The target was a bacterial bifunctional deaminase-reductase C-terminal domain-containing protein, or possibly one domain of it, with this sequence: MGKVILGVTISLDGFAEDNNGSVGALYPDLDTLRNSEVLRESIRTTGSVVMAWKEFAMAEDPDWFAGNYEYQVPIFVFTDKAPKKHPKETDKLSFTFVTDGIENAIRQAKAAAGNKNVTIIGSASTTQQCLKAGLADELHIDIIPVFLKGGFSAI

The starting design was an 87-residue minibinder: SSSEEEEKNEKSRKELLAILAEAKKEAEEEIKKTGSEEAKKALKIANALEKLANSDVTVEAFPLLMRGNESKPEIKELALELIEVAS

Co-folded model of the target and the binder:
Amino acid sequence: MGKVILGVTISLDGFAEDNNGSVGALYPDLDTLRNSEVLRESIRTTGSVVMAWKEFAMAEDPDWFAGNYEYQVPIFVFTDKAPKKHPKETDKLSFTFVTDGIENAIRQAKAAAGNKNVTIIGSASTTQQCLKAGLADELHIDIIPVFLKGGFSAI
Amino acid sequence: SSSEEEEKNEKSRKELLAILAEAKKEAEEEIKKTGSEEAKKALKIANALEKLANSDVTVEAFPLLMRGNESKPEIKELALELIEVAS
Repeated sequence: MGKVILGVTISLDGFAEDNNGSVGALYPDLDTLRNSEVLRESIRTTGSVVMAWKEFAMAEDPDWFAGNYEYQVPIFVFTDKAPKKHPKETDKLSFTFVTDGIENAIRQAKAAAGNKNVTIIGSASTTQQCLKAGLADELHIDIIPVFLKGGFSAI
Repeated sequence: SSSEEEEKNEKSRKELLAILAEAKKEAEEEIKKTGSEEAKKALKIANALEKLANSDVTVEAFPLLMRGNESKPEIKELALELIEVAS
């Protein structure tokens, strides 16, 4: 059966802070390298996504997800808020705003994923919560070897 | 097949550790020169990543990815340490 994957992206500058776990906004040249085998495999094997409101809300326009987000799958946002406007959905992309906690978001995400994995977008607070409560099956740490002030010759 | 995968992962682990060692050296030099808080944070992150890379995780080649069983107490503890220093 599918697994619950806690996905974290770390650089030597800290956590990636965008709303989809991408570091593209921080390191544009590295983003083309991240269109790598690892990202493609994650996209292929993910059946649903769990994220906190903070990650969801970083999209300036919630309609951006449709056609642009790497994961075109059911998305479960754990939150005590509802968006002012429900995001644009497609045949594959949907949004559920779960107000009764991350465990229920994961449970619903598992059901939506079927045989595929659930990917949790691992911001700092979400990652701590998941690790402390043992909510994931695997921890995937994607390391961006960016040096101070961009001087590191990665790759 | 399984032996080939283990060999690839060990090669990737050595590569990751070498990258981290170089990053630590550069951070230490910057700390000596300027006392940079960014360099101090980078050193802490590199040390935490090094501890994880030396634990029972799988390290994959490019982009560098560590995969660990969250239920193992050592991996959980080291991951929590990483998250704290990276925050």

Every structure and every effect on binding described here was inferred by computation rather than observed.

The site centred on a target strand running from Glu138 to Ile143. The binder laid its second strand and the preceding loop alongside it, with Leu64, Met66 and Gly68 making backbone hydrogen bonds. The binder's third helix covered a largely hydrophobic surface formed by target Ile10, Gly14, Phe15 and the helix spanning Ala124 to Lys132. Its first two helices met target Leu12, Ile143 and Phe147. Each variant was made from the parent sequence, meaning the best design up to that point, and compared with it.

The first variant changed Glu38 to Tyr in the binder's second helix, and computed binding stayed about the same. Glutamate had only grazed target Leu148, and tyrosine did likewise. Trading a charge for an aromatic ring apparently mattered little at this fringe of the interface, and the mutation was not kept.

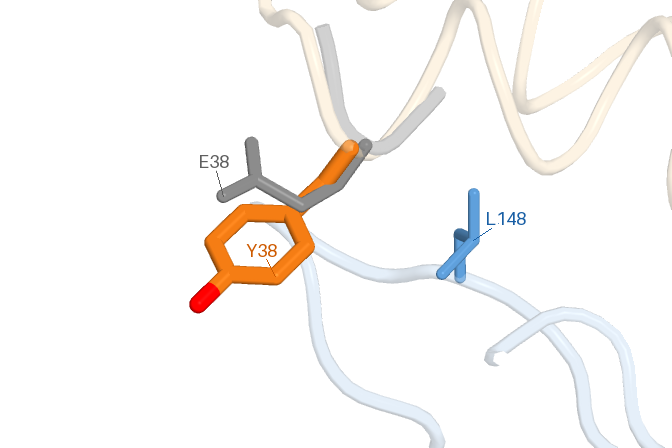
Binder Glu38 to Tyr beside target Leu148, with the old side chain in gray, the new one in orange and the target in blue. The close-ups each come from a single predicted structure, whose polar contacts are dashed; a bond that most other predictions lack is treated as absent in the text.

Changing Ala61 to Val, in the binder's first strand, made predicted binding weaker. The alanine had brushed target Val38, whereas the valine found no lasting partner, and neighbouring binder Phe62 lost its contact with target Leu33. The branched side chain may have nudged this stretch out of position. Alanine stayed.

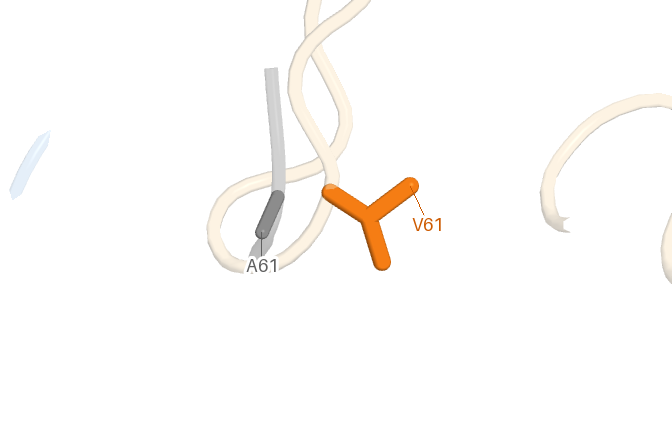
Binder Ala61 to Val, with no target residue near enough to be drawn.

In the binder's third helix, Leu82 to Val left computed binding essentially unchanged. Leucine had rested against target Ile10 and Ile141, while the shorter valine only just reached Ile10. The interface seemed able to absorb that loss of packing, but the parent sequence retained leucine.

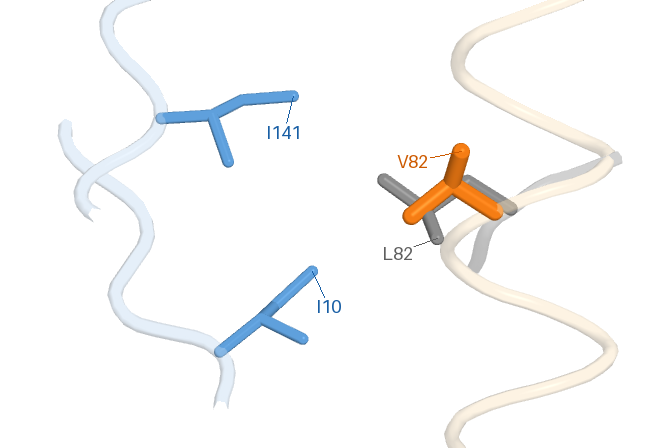
Binder Leu82 to Val, with target Ile10 and Ile141.

One residue along, Ile83 to Gln sent computed binding sharply down. Isoleucine had sat among target Phe15, Ala124, Thr127 and Gln128, and with glutamine there the binder could not be placed reliably on the target. A likely reason was the cost of burying a polar amide where a hydrocarbon side chain had fitted. The mutation was dropped.

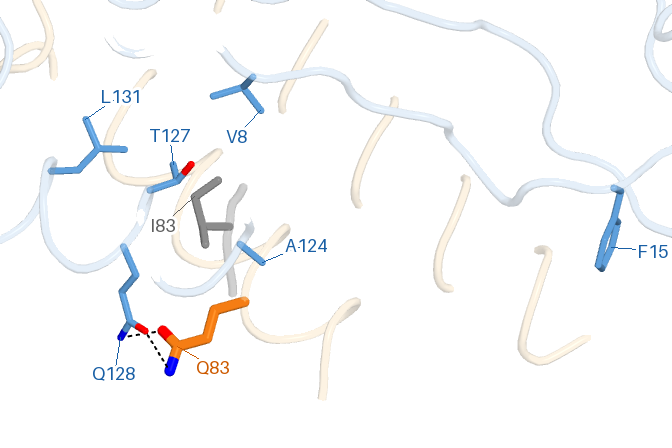
Binder Ile83 to Gln, among target Val8, Phe15, Ala124, Thr127, Gln128 and Leu131.

With Ala27 to Glu, in the binder's first helix, predicted binding was much as before. Alanine had made no consistent contact, and glutamate merely skimmed target Leu12. Elsewhere, binder Pro63 came away from target Ser36 and binder Leu65 from target Val38, at no evident net cost. The parent sequence did not change.

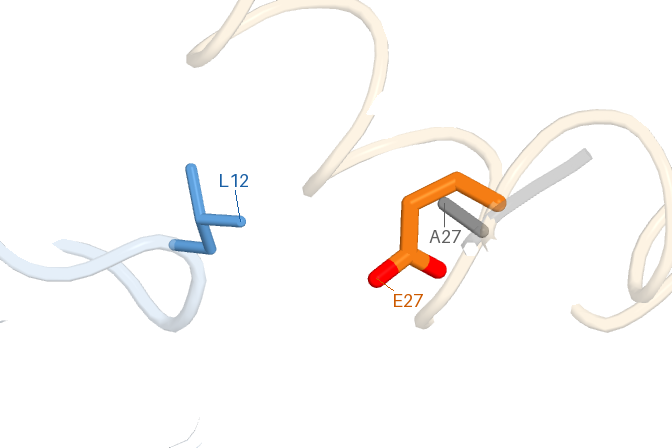
Binder Ala27 to Glu, near target Leu12.

The next variant paired Ile45 to Phe in the binder's second helix with Leu65 to Ile in its second strand, and computed binding went down. Ile45 had touched target Leu12, and the larger ring also reached Ile10, Asp13 and Gly14. At position 65, however, isoleucine held on to target Val38 but gave up His140, Ile141 and Asp142. The binder's first two helices picked up further contacts with target Leu12 and Phe152, while binder Pro63, Leu82 and Ile83 lost target Ser36, Ile141 and Phe15, respectively. The losses along the strand and third helix may have outweighed the gains, though the two mutations could not be judged separately. Neither was kept.

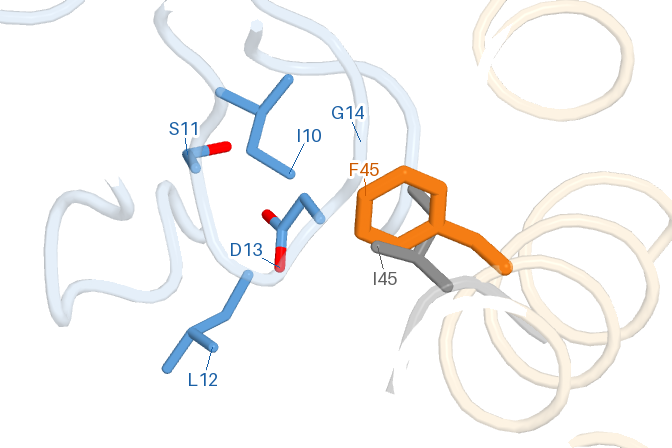
Binder Ile45 to Phe, with the target stretch from Ile10 to Gly14.

Predicted binding was far weaker for a variant combining Leu16 to Phe in the binder's first helix with Ala79 to Pro in its third. Leu16 had lain against target Ile143 and Ala79 against target Leu131, but the variant gave no trustworthy arrangement of the complex. Proline lacks the backbone hydrogen that a helix uses for bonding, and phenylalanine might have crowded the target strand. Either could have been responsible, and both were discarded.

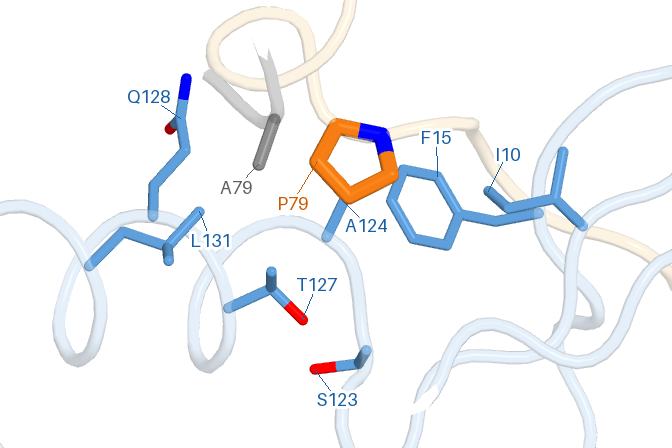
Binder Ala79 to Pro, overlaid on the parent's pose, with nearby target residues including Ile10, Phe15, Thr127 and Leu131.

Leu64 to Met, in the loop before the binder's second strand, came together with Leu82 to Ala, and computed binding fell. Methionine preserved the backbone hydrogen bond to target Ile143. Ala82 lost target Ile141 and scarcely met Ile10. Binder Leu49 and Ile83 now leaned on target Ile10, and Ile83 on Val8 too, but binder Ile83 and Ala86 left target Phe15, and Ala79 left target Leu131. Since valine had been tolerated at position 82, alanine may have been a step too small, letting the helix settle differently, although a cost from methionine could not be excluded. The parent sequence stood.

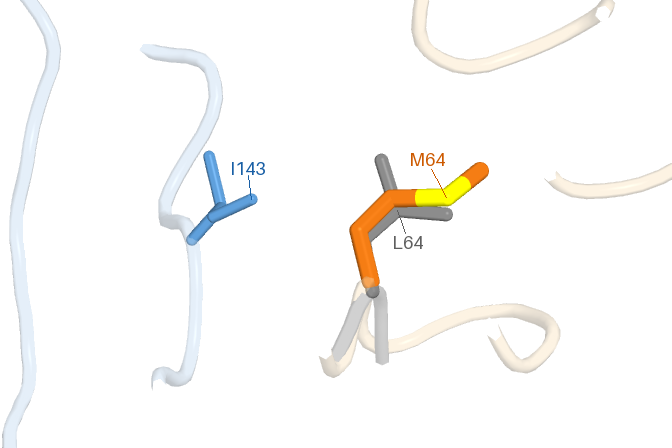
Binder Leu64 to Met, beside target Ile143.

When Ala79 to Lys was combined with Ser87 to Thr at the binder's C-terminus, computed binding dropped steeply. Ala79 had been tucked against target Leu131, while Ser87 had only light contact with target Phe15 and Ala124. The variant had no dependable placement, so there were no new contacts to interpret. A long, charged lysine facing a hydrophobic surface was a plausible cause, but it was not tested alone. Neither mutation went forward.

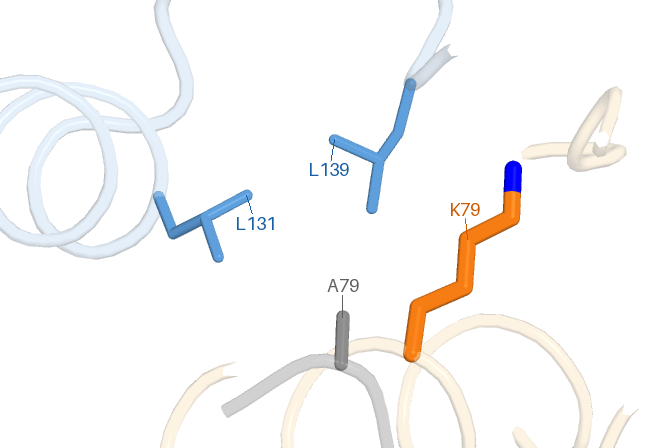
Binder Ala79 to Lys, with target Leu131 and Leu139.

Another variant changed Thr58 to Pro in the binder's first strand and Met66 to Glu in its second, and predicted binding became much weaker. Thr58 had no stable contact with the target. Met66 had paired its backbone with target Ile141 and laid its side chain over Ile141 and Ile143. After the mutations, the binder's position was uncertain. A carboxylate would probably have been unwelcome between those isoleucines, and proline could also have disturbed the binder's own sheet. Both were set aside.

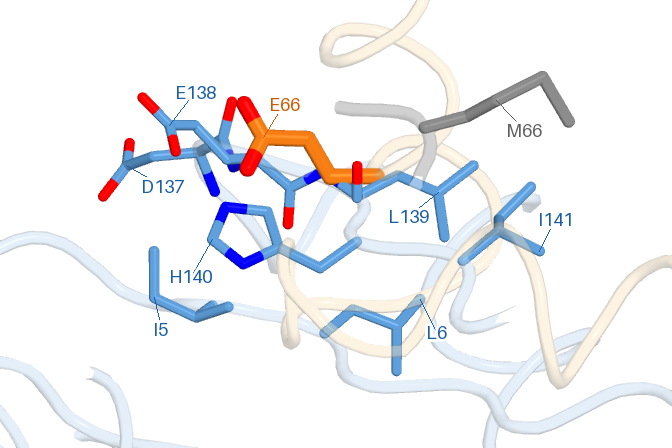
Binder Met66 to Glu, overlaid on the parent's pose, with target Ile5, Leu6 and Asp137 through Ile141.

Ala86 to His, at the end of the binder's third helix, took computed binding a long way down. The alanine methyl had nestled against target Gly14 and Phe15, and with histidine no convincing complex emerged. The helix ran close to the target loop here, which probably left no room for a ring. Alanine was retained.

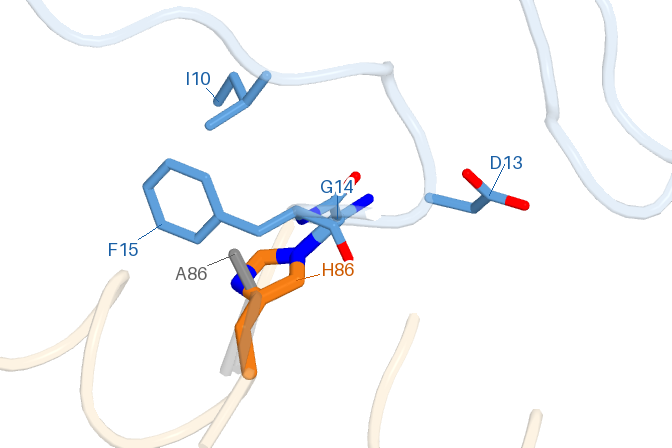
Binder Ala86 to His, with target Ile10, Asp13, Gly14 and Phe15.

Back in the binder's loop, Leu64 to Asp made predicted binding stronger. Aspartate kept the same backbone hydrogen bond to target Ile143, and binder Pro63 lost its contact with target Ser36, so the contacts did not explain the gain. Leucine's side chain had done no packing against the target, and perhaps a small, charged residue simply suited this loop better. This variant became the parent sequence.

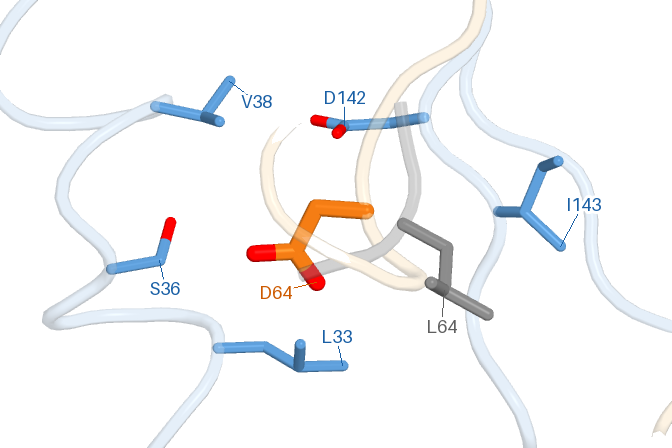
Binder Leu64 to Asp, with target Leu33, Ser36, Val38, Asp142 and Ile143.

At the same position, Asp64 to Ile lowered computed binding. Isoleucine maintained the backbone bond and added side-chain packing against target Ile143, yet that extra contact did not make up for losing aspartate. With leucine and isoleucine both behind aspartate, the position appeared to prefer a small polar group to hydrophobic bulk. Asp64 stayed.

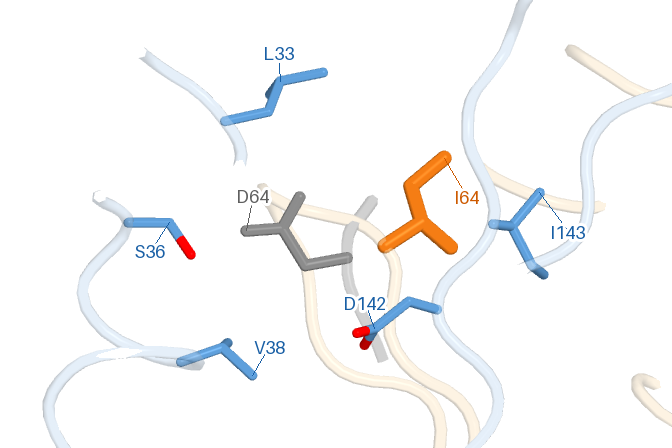
Binder Asp64 to Ile, surrounded by target Leu33, Ser36, Val38, Asp142 and Ile143.

Ala27 to Leu in the binder's first helix was then joined with Gly68 to Leu in its second strand, and computed binding went up. In this parent, Ala27 had touched target Phe152, whereas leucine met Phe147. Gly68 had made a backbone hydrogen bond to target Leu139, whereas Leu68 bonded to Ile141 and set its side chain against Ile143.

The binder had shifted, sliding the strand pairing by two residues. Its Met66 took over the backbone bond to target Ile143 from Asp64, and its Leu65 left target His140 and Ile141. Binder Leu49 gained target Ile10, and binder Phe62 gained target Val38. Both new leucines found hydrophobic partners, which may have favored the shifted arrangement, but neither could be credited alone. Both joined Asp64 in the parent sequence.

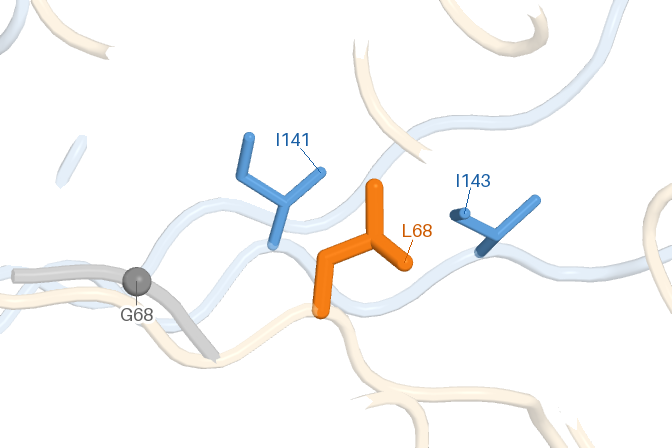
Binder Gly68 to Leu, with the earlier binder overlaid on the variant's pose, beside target Ile141 and Ile143.

Predicted binding was weaker after changing Ala23 to Gln in the binder's first helix. Alanine had lightly touched target Leu12. Glutamine also reached toward Asp13, Val146 and Phe147, but settled firmly against none of them. It may have brought a polar group into mostly hydrophobic surroundings with little in return, and it was not adopted.

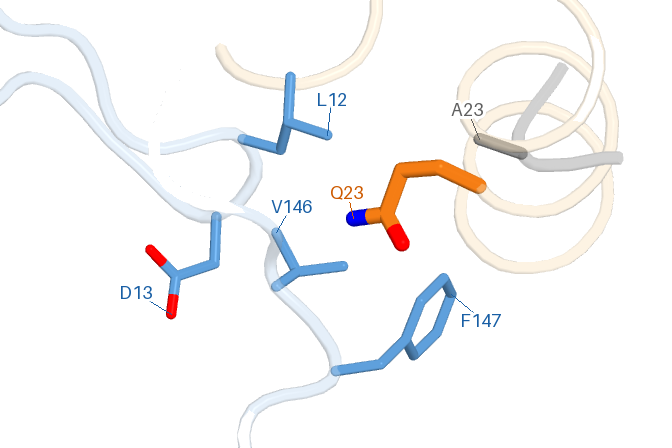
Binder Ala23 to Gln, with target Leu12, Asp13, Val146 and Phe147.

The best design overall therefore carried Ala27 to Leu, Leu64 to Asp and Gly68 to Leu: SSSEEEEKNEKSRKELLAILAEAKKELEEEIKKTGSEEAKKALKIANALEKLANSDVTVEAFPDLMRLNESKPEIKELALELIEVAS

Its predicted binding was far stronger than that of the starting design, and its interface was modelled with confidence. Binder Met66, Leu68 and Glu70 paired with the backbone of target Ile143, Ile141 and Leu139, respectively. Binder Asp64 now made hydrogen bonds to target Tyr27 and Ser36. Binder Arg67 and Asn69 hydrogen-bonded to target His140, and Arg67 also formed a salt bridge with target Asp142.

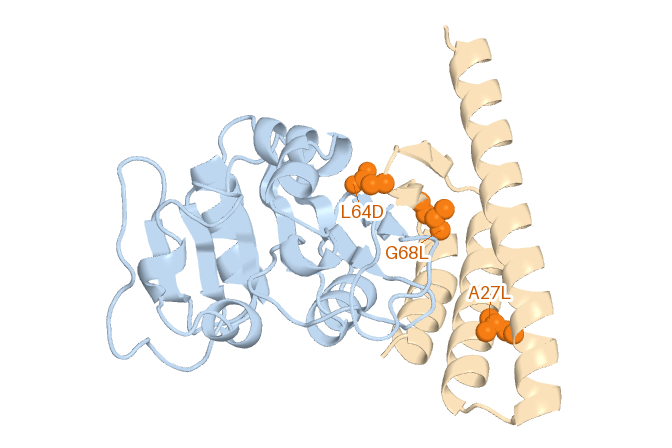
The whole final complex, with the target in pale blue, the binder in pale orange and the side chains that differ from the start as orange spheres.

What the predictions favored against this target was a binder strand paired with Leu139 through Ile143, supported by hydrophobic packing. In the best design, binder Leu16, Leu49 and Leu68 gathered around target Ile143, while Leu27, Ala42 and Ile45 covered the patch formed by target Leu12 and Phe147. On the strand's other face, binder Leu65 met target Val38, and polar side chains at 67 and 69 complemented target His140 and Asp142. Binder position 64 did best with aspartate. In the third helix, the predictions favored a hydrophobic isoleucine at 83, a small alanine at 86, and leucine or valine at 82.

The clearest things to avoid in the binder were a polar amide at 83 and a bulky ring at 86, followed by valine at 61, glutamine at 23 and hydrophobic bulk at 64. Proline or lysine at 79 and glutamate at 66 were also suspect, though each was seen only alongside another mutation. Touching more of the target was not enough to raise computed binding, which seemed to depend on each side chain matching the size and polarity of its surroundings.